The target was the small subunit of bacterial pivalyl-CoA mutase.

Target sequence: MTGERKIRCLLGMLGTDVHTKGIRTLAQLFRDNGIEVVYLGEHNTVDGMVNAVIQEDVDLVGISFSIATYLHYAKELIDAMRARGVDHVPVMVGGLVHPDDHEPLRKLGVSGIFGPGSTTPEILAFVHSACLPPVQ

Starting nanobody sequence: QLQLVESGGGLVQAGGSMRLSCAASGFIGDIAVGWHRQAPGKQRELVAKIFGGKTRYDDSVKGRFTISRDNTKNTVYLQMNSLKVEDTAVYYCAAAGEDGGPWRTYWGQGTQVTVSS

Co-folded model of the target and the binder:
């Protein structure tokens, strides 16, 4: 059990979504809990985000949504990750996600979904349950 | 705490096949489980991982090894085909988990796989 490295999470927002308070708060939560964050912030394209997934060799992708078109962006992201051979990386989504959209998101291939009522322990438990980082 | 017990290792000729089993003491269907290996003089490396129906393989084993899970038996398997001498290693089962404290990776004791030419 020696040489384990930190779980590395890529966190960002897609498209025109610029409401960064939630994702900044999540990034600090992860850092405070020993999780390494690749912080992309706002103004990301799907292709740009997938490039970062590959270049940074991340264990998990987290997307914060506060815009109504999040199902479209989630689909585009999952499809692009599949096309580039990195769909084995779990994707979590959070923010203003309507409960009726949880099942559609899971069918797209989203591994974790966290809405306004989600708690810090729930989010951290998911990250730790989904990731088995390389031993260094 | 979660306990993992590997079995199925042994001696096999190159080109042969072998299946490893990892029996867990509790439910593992909702956590990441993987196989790692450590060859003599090398660091332990991830071989295959399974989580939520998604699988990942090291490039050196793609197309030859298959990870699978039977949740009714709390068991994860590694089917190894077209074995090579370079696959010789101790194979470890690993799972993400919690033992009343911080999250950590749980490890089995390992099973030796030896591939002879």
């Amino acid at each position: 059990m020696t040489g384990e490295r930190k779980i590395r999470c890529l966190l960002g927002m897609l498209g025109t979504d610029v409401h960064t308070k939630g994702i900044r708060t999540l990034a600090q939560l992860f850092r405070d809990n020993g999780i390494e964050v690749v912080y992309l912030g706002e103004h990301n394209t799907v292709d740009g985000m997938v490039n970062a997934v590959i270049q940074e060799d991340v264990d998990l992708v987290g997307i914060s949504f506060s815009i109504a078109t999040y199902l479209h962006y989630a689909k585009e992201l999952i499809d692009a990750m599949r096309a580039r051979g990195v769909d084995h990386v779990p994707v979590m989504v959070g923010g203003l996600v309507h409960p009726d959209d949880h099942e559609p998101l899971r069918k797209l291939g989203v591994s974790g979904i966290f809405g306004p009522g989600s708690t810090t322990p729930e989010i951290l438990a998911f990250v730790h349950s989904a990731c088995l980082p390389p031993v260094q | 705490q979660l306990q993992l017990v590997e079995s199925g290792g042994g001696l096999v000729q190159a080109g042969g096949s072998m299946r490893l089993s990892c029996a867990a003491s509790g439910f593992i269907g909702d956590i990441a489980v993987g196989w790692h290996r450590q060859a003599p003089g090398k660091q332990r490396e991830l071989v295959a991982k399974i989580f939520g129906g998604k699988t990942r393989y090291d490039d050196s084993v793609k197309g030859r090894f298959t990870i699978s899970r039977d949740n009714t038996k709390n068991t994860v398997y590694l089917q190894m085909n077209s074995l090579k001498v370079e696959d010789t290693a101790v194979y470890y089962c690993a799972a993400a988990g919690e033992d009343g404290g911080p999250w950590r990776t749980y490890w089995g004791q390992g099973t030796q796989v030896t591939v002879s030419s």

All structures and outcomes here were computed predictions, not measurements.

## Trial 1: R56Y+D99E

The starting nanobody was the first working design. Its Arg56, in CDR2, formed a salt bridge with target Asp57 and lay against target His88, while Asp99 in CDR3 had no steady partner. With R56Y+D99E on the binder, predicted binding went down.

The variant could not be placed reliably on the target. Losing the salt bridge may have contributed, but the two swaps could not be judged separately.

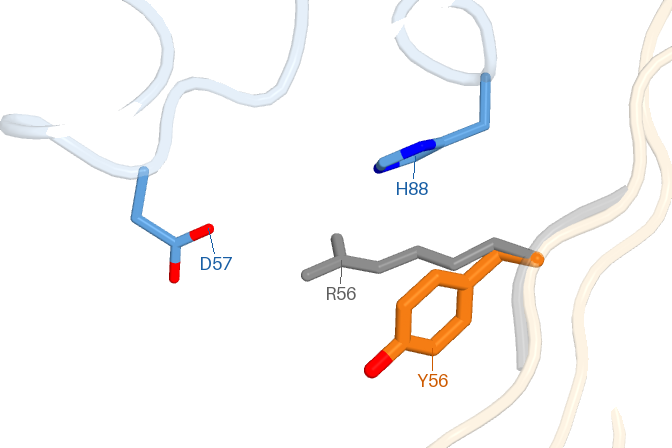
R56Y laid onto the earlier pose, with the old side chain in gray, the new one in orange and target Asp57 and His88 in blue. Dashes in these pictures mark polar contacts in a single prediction; the description keeps to bonds found in a majority of the models.

## Trial 2: A94L+T105V

In the binder's CDR3, Ala94 grazed target Leu132 and Thr105 rested against it. With A94L+T105V installed, the binder was predicted to be far inferior to the working design.

No dependable pose emerged. Leucine adds bulk and valine replaces a hydroxyl with a methyl, so crowding or a lost polar interaction could have disturbed the base of the loop.

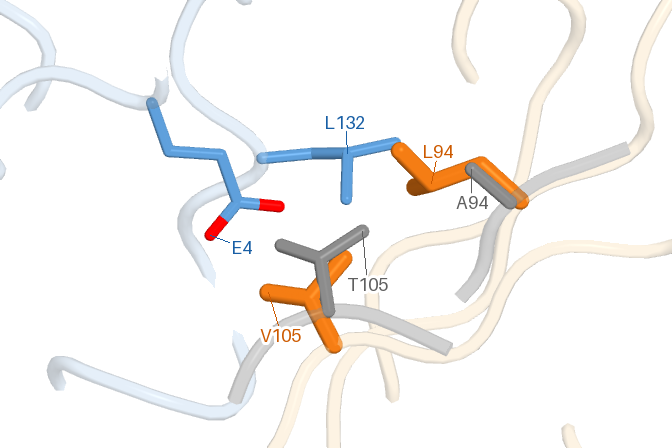
A94L+T105V laid onto the earlier pose, near target Glu4 and Leu132.

## Trial 3: I31F

Binder Ile31, in CDR1, made only light contact with target Ser129. Modelling suggested that I31F severely hindered recognition of the target.

The pose was too uncertain to assign contacts. A rigid ring may have been too large here, beside the backbone hydrogen bond between binder Ala32 and target Ser129.

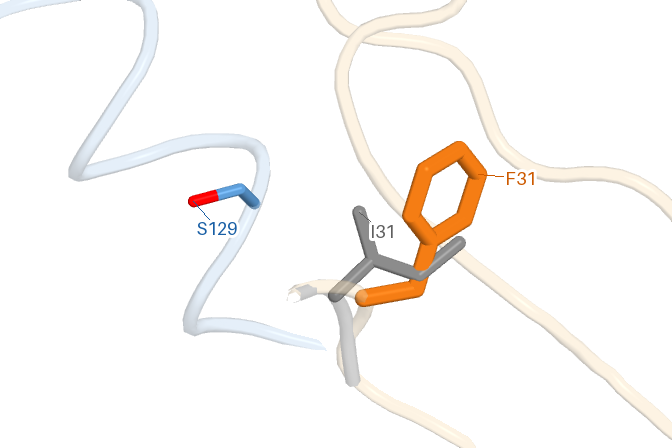
I31F laid onto the earlier pose, beside target Ser129.

## Trial 4: R56S

This swap put a small polar residue in place of binder Arg56, the partner of target Asp57 and His88. In predicted binding, the R56S variant fell far short of the working design.

It had no well-defined position on the target. Serine gave up both charge and length, and was probably too short to cover target His88.

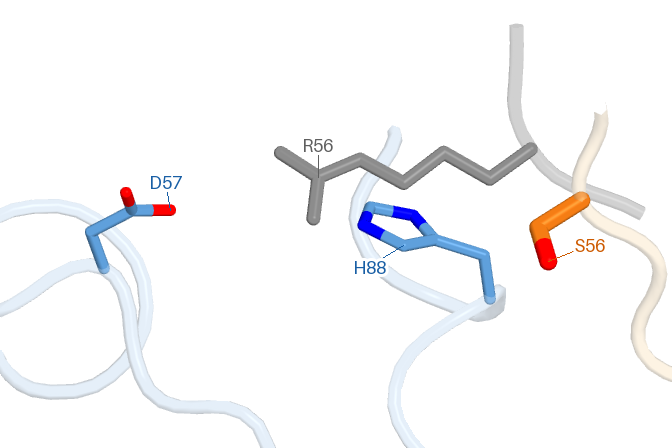
R56S with target Asp57 and His88.

## Trial 5: K49F+R56F

Two positive CDR2 residues became phenylalanine: Lys49, which lay against target Leu132, and Arg56, which met target Asp57 and His88. The prediction classed K49F+R56F as affinity-lowering.

No convincing complex was found. Either ring might have fitted poorly, or the loop might have needed some of the lost polarity. The starting nanobody remained the working design.

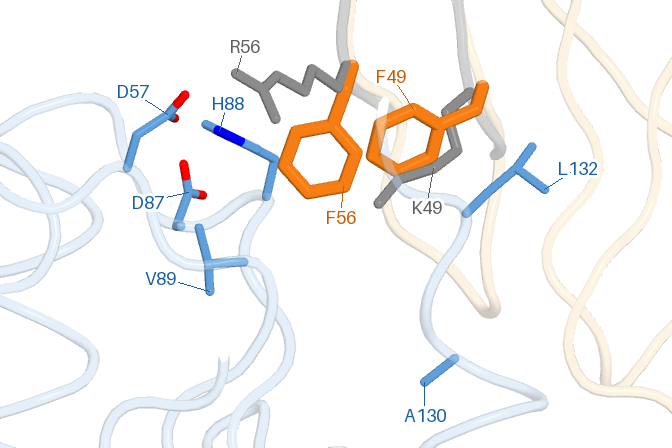
K49F+R56F laid onto the earlier pose, with target residues including Asp57, His88 and Leu132.

## Trial 6: D30N+R56K

Binder Asp30, which brushed target Ser129 from CDR1, became a neutral amide. Binder Arg56, against target Asp57 and His88, became lysine. The computed verdict on D30N+R56K was an improved binder, and it became the working design.

Asn30 still only brushed target Ser129. Lys56 stayed against target His88 without the salt bridge, which was evidently dispensable. Binder His36 gained a hydrogen bond to the backbone of target Pro133, and binder Arg44 bonded backbone to backbone with target Gln136, while binder Lys54 lost its bond to the backbone of target Asp87. The added hold on the target's C-terminal tail may explain the gain, though neither swap was isolated.

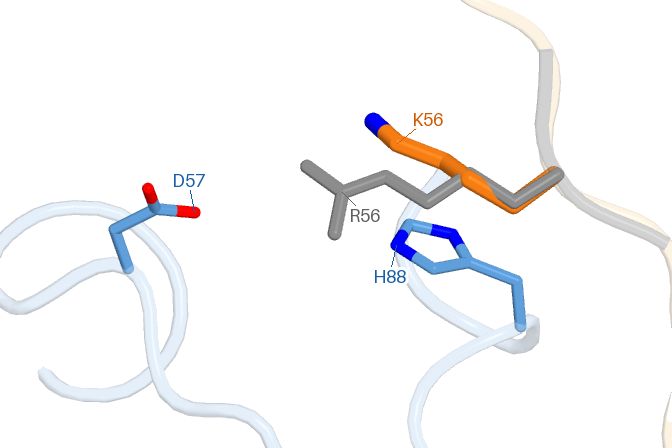
R56K with target Asp57 and His88.

## Trial 7: K54T+A94V

Lys54 in the binder's CDR2 lay against target His88 and Gly109 and hydrogen-bonded to the latter's backbone. Binder Ala94 just reached target Leu132. K54T+A94V sent predicted binding sharply down from the working design.

The variant found no reliable pose. Threonine probably could not span the distance that lysine did, although a branched valine might also have crowded the base of CDR3.

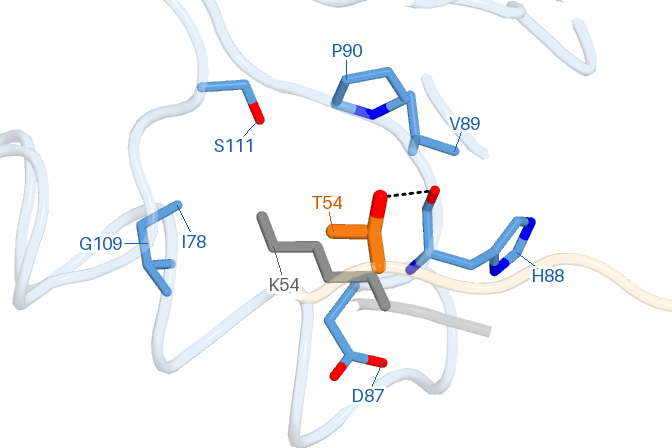
K54T among target residues including Asp87, His88, Pro90 and Gly109.

## Trial 8: I31Y

Tyrosine replaced binder Ile31, which still skimmed target Ser129. With I31Y in place, the binder was expected to be much weaker than the working design.

Its placement was unresolved. Tyrosine fared like phenylalanine despite its hydroxyl, pointing to ring bulk as the likely problem in this part of CDR1.

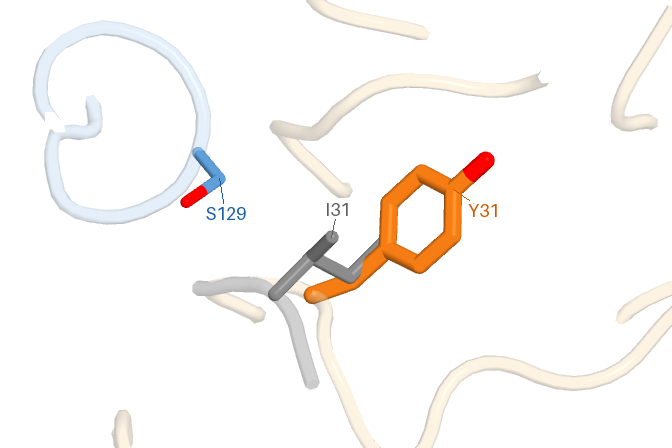
I31Y laid onto the earlier pose, beside target Ser129.

## Trial 9: K56Y+W103Y

Binder Lys56 rested on target His88, and Trp103 in CDR3 rested on target His128. The model suggested that K56Y+W103Y hindered recognition.

Tyr56 covered target Asp87 as well as His88, and Tyr103 kept the contact with target His128, but binder Phe51 came away from target Pro90. That loss, or the smaller ring at 103, may have outweighed the broader contact at 56.

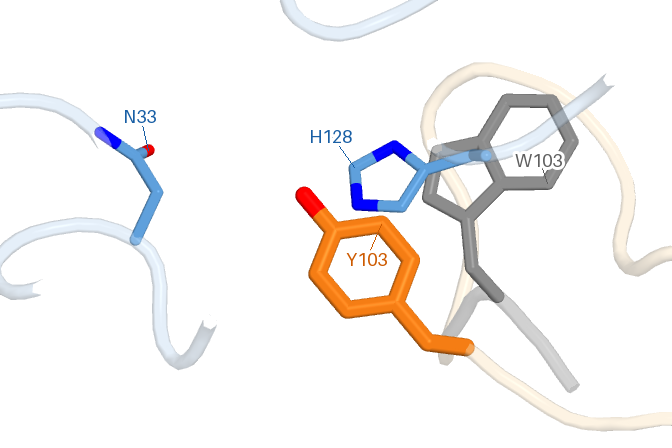
W103Y near target Asn33 and His128, with the old binder laid onto the new pose.

## Trial 10: F51H

Phe51 in the binder's CDR2 sat on a nonpolar patch formed by target Pro90, Phe126 and Ala130. The F51H variant's modelled binding trailed the working design by a wide margin.

No trustworthy pose remained. Histidine is smaller and more polar than phenylalanine, and the side chains of this patch would offer its ring nitrogens no hydrogen-bond partners, which probably made it costly to bury.

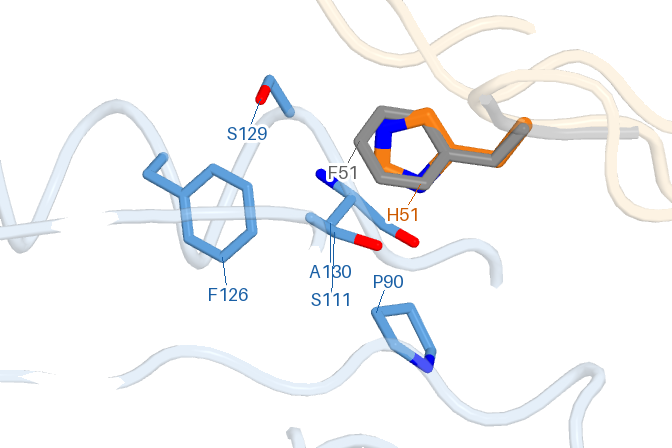
F51H laid onto the earlier pose, with target residues including Pro90, Phe126 and Ala130.

## Trial 11: K56Y+T105G

Binder Lys56 contacted target His88, while binder Thr105 now lay against target Pro133. K56Y+T105G was predicted to be affinity-enhancing, and both swaps were carried forward.

The pose shifted. Tyr56 spread over target Asp87 and His88, and Gly105 only grazed target Pro133. Binder Arg44 met target Val135, binder Lys49 hydrogen-bonded to the backbone of target His88, and binder Phe51 traded target Pro90 for Ser111. The hydrogen bonds from binder His36 and Arg44 to the target's tail were lost.

K56Y had also been part of a losing pair, so its companion swap mattered. Removing the side chain at 105 may have let the binder settle differently against the tail, but T105G was never tried alone.

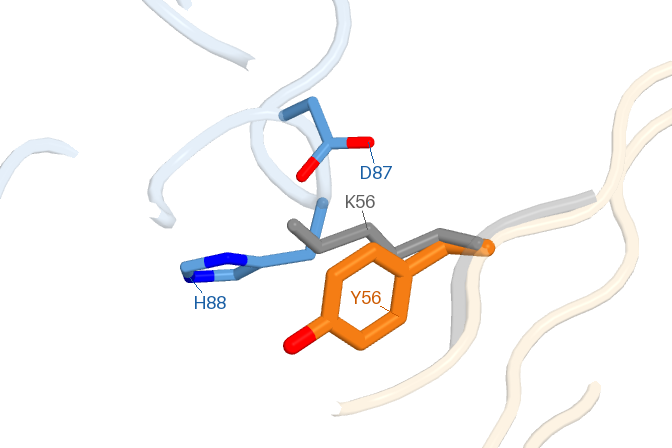
K56Y with target Asp87 and His88, the old binder laid onto the new pose.

## Trial 12: W103R

In the shifted pose, binder Trp103 lay among target Arg5, Lys6, Ile7, Asp59 and the stretch from Cys131 to Pro134, with a hydrogen bond to the Cys131 backbone. For W103R, the predicted verdict was a better binder, and it became the working design.

Arg103 made only glancing contact with target Pro133, Pro134 and Gln136. However, binder Gly97 gained a backbone-to-backbone hydrogen bond with target Ser129, and binder Arg104 settled on target Pro134. Binder Phe51 returned to target Pro90, leaving Ser111 and Ser129, and binder Lys49 lost its bond to target His88.

Despite its extensive contacts, tryptophan may have held CDR3 in an awkward position. A flexible side chain that is comfortable in water could have freed its neighbours to fit better.

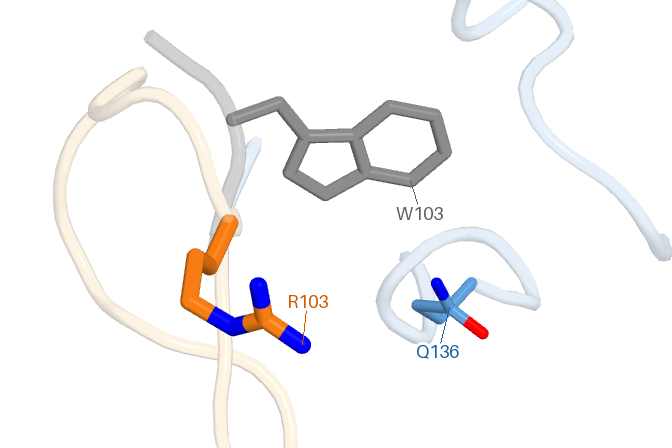
W103R near target Gln136, with the old binder laid onto the new pose.

## Trial 13: F51L+A95D

Binder Phe51 again covered target Pro90, Phe126 and Ala130, while Ala95 in CDR3 lightly touched target Leu132 and Pro133. With F51L+A95D on the binder, computed binding dropped steeply.

The complex could not be modelled with confidence. Leucine lacks the flat face of phenylalanine, and aspartate would put a charge beside nonpolar residues. Either could account for the loss.

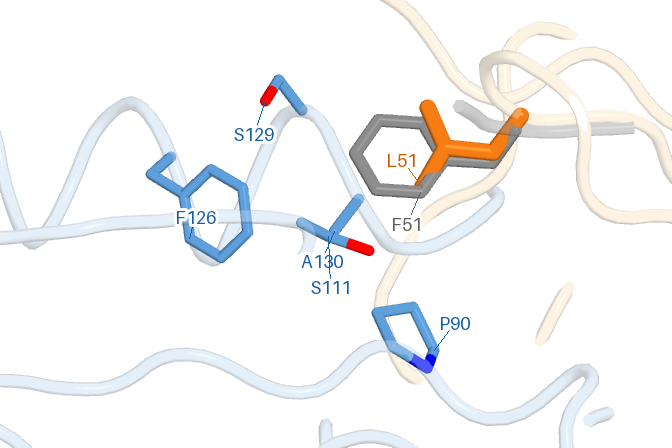
F51L laid onto the earlier pose, with target residues including Pro90, Phe126 and Ala130.

## Trial 14: E98D

Glu98 in the binder's CDR3 skimmed Ala125, His128 and Ser129 on a target helix. With E98D installed, the binder was predicted to be about equivalent, and the working design kept Glu98.

Aspartate made the same faint contacts. Shortening the side chain while keeping its charge probably mattered little at such a loosely engaged position.

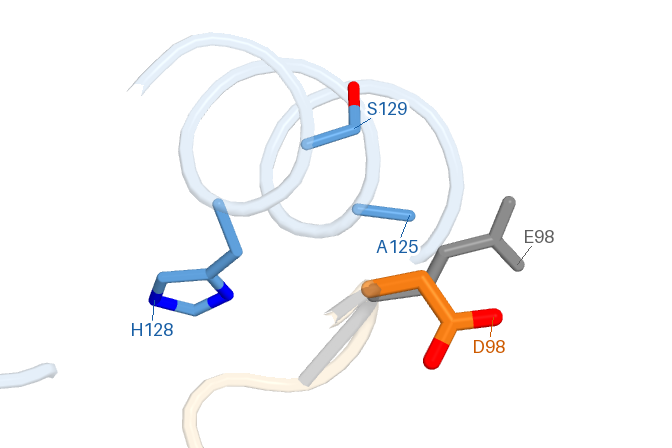
E98D beside target Ala125, His128 and Ser129.

## Trial 15: I31T

By this point binder Ile31 sat against target Ser129. Modelling suggested that I31T left recognition essentially unchanged, and the swap was not adopted.

Thr31 touched target Ser129 more lightly. Threonine is compact and branched like isoleucine, so its tolerance suggested that size mattered more than hydrophobicity where both aromatic swaps had fared badly.

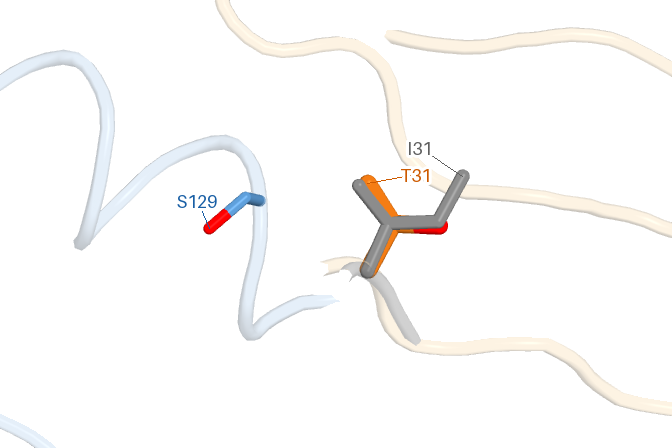
I31T beside target Ser129.

## Trial 16: R103D+G105A

Binder Arg103 brushed target Pro133, Pro134 and Gln136, and binder Gly105 just reached target Pro133. In predicted binding, R103D+G105A greatly underperformed the working design.

Asp103 brought a negative charge close to target Glu4, and Ala105 grazed target Leu132 and Pro133. Binder His36 regained its hydrogen bond to target Pro133, but binder Arg44, Lys54 and Ala94 lost their packing against target Val135, Gly109 and Pro133, respectively. Charge repulsion was a plausible cause, although the added methyl at 105 may also have displaced the tail.

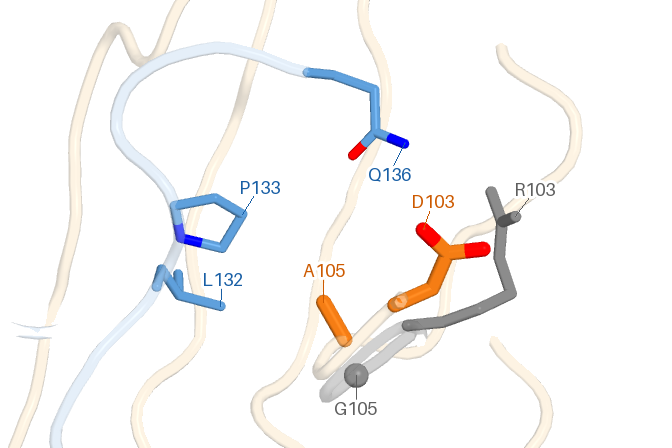
R103D+G105A with target Leu132, Pro133 and Gln136.

## Trial 17: G53E

Gly53 in the binder's CDR2 had no consistent contact with the target. The prediction marked G53E as affinity-enhancing, and the swap was kept.

Glu53 had no consistent contact either, but neighbouring Lys54 moved its packing from target Gly109 to Pro90. The contacts did not clearly explain the gain, though replacing a flexible glycine may have steadied the loop.

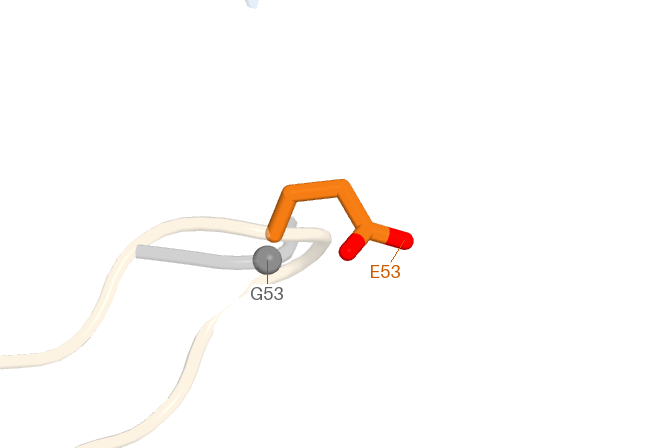
G53E, with no target residue close enough to be drawn.

## The final design and what the target wants

The best design carried D30N+G53E+R56Y+W103R+T105G. It was predicted to bind far better than the starting nanobody, with a confidently modelled interface.

Final sequence: QLQLVESGGGLVQAGGSMRLSCAASGFIGNIAVGWHRQAPGKQRELVAKIFGEKTYYDDSVKGRFTISRDNTKNTVYLQMNSLKVEDTAVYYCAAAGEDGGPRRGYWGQGTQVTVSS

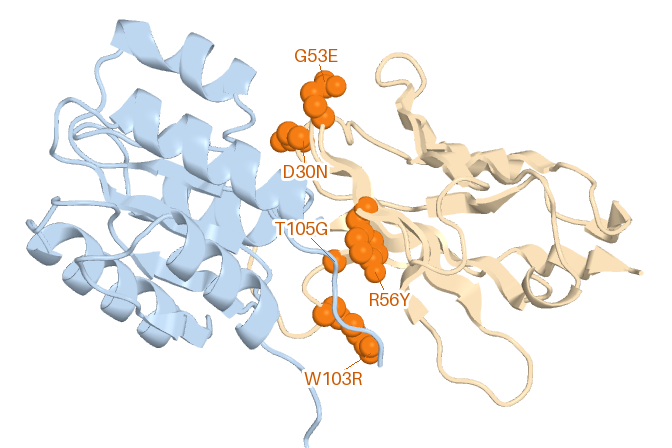
The whole final complex, with the target in pale blue, the binder in pale orange and side chains that differ from the start as orange spheres.

At the target's helix, the predictions favored a nonpolar aromatic ring at binder position 51, where phenylalanine covered target Phe126 and Ala130 along with nearby Pro90. Binder Ala32 bonded backbone to backbone with target Ser129, flanked by binder Ile31 and Ala96, while the backbone of binder Gly100 bonded to target His128. A compact residue, isoleucine or threonine, suited position 31.

At the target's loops, they favored side chains with reach. Binder Lys54 hydrogen-bonded to the backbones of target Asp87 and Gly109, and binder Tyr56 covered target His88, with no need for a salt bridge to target Asp57. Glutamate was preferred to glycine at binder position 53.

Along the target's tail, from Leu132 to Val135, binder Arg44, Lys49, Ala94, Arg104 and Trp107 carried the contact, with Arg104 also reaching target Arg5 and Ile7. The favored CDR3 combined glycine at 105 with arginine at 103.

Single swaps argued against aromatic rings at binder position 31, histidine at 51 and serine at 56. With less certainty, because the swaps came in pairs, the predictions also disfavored leucine at 51, phenylalanine at 49, a shorter side chain at 54, larger ones at 94, and negative charge at 95 or 103.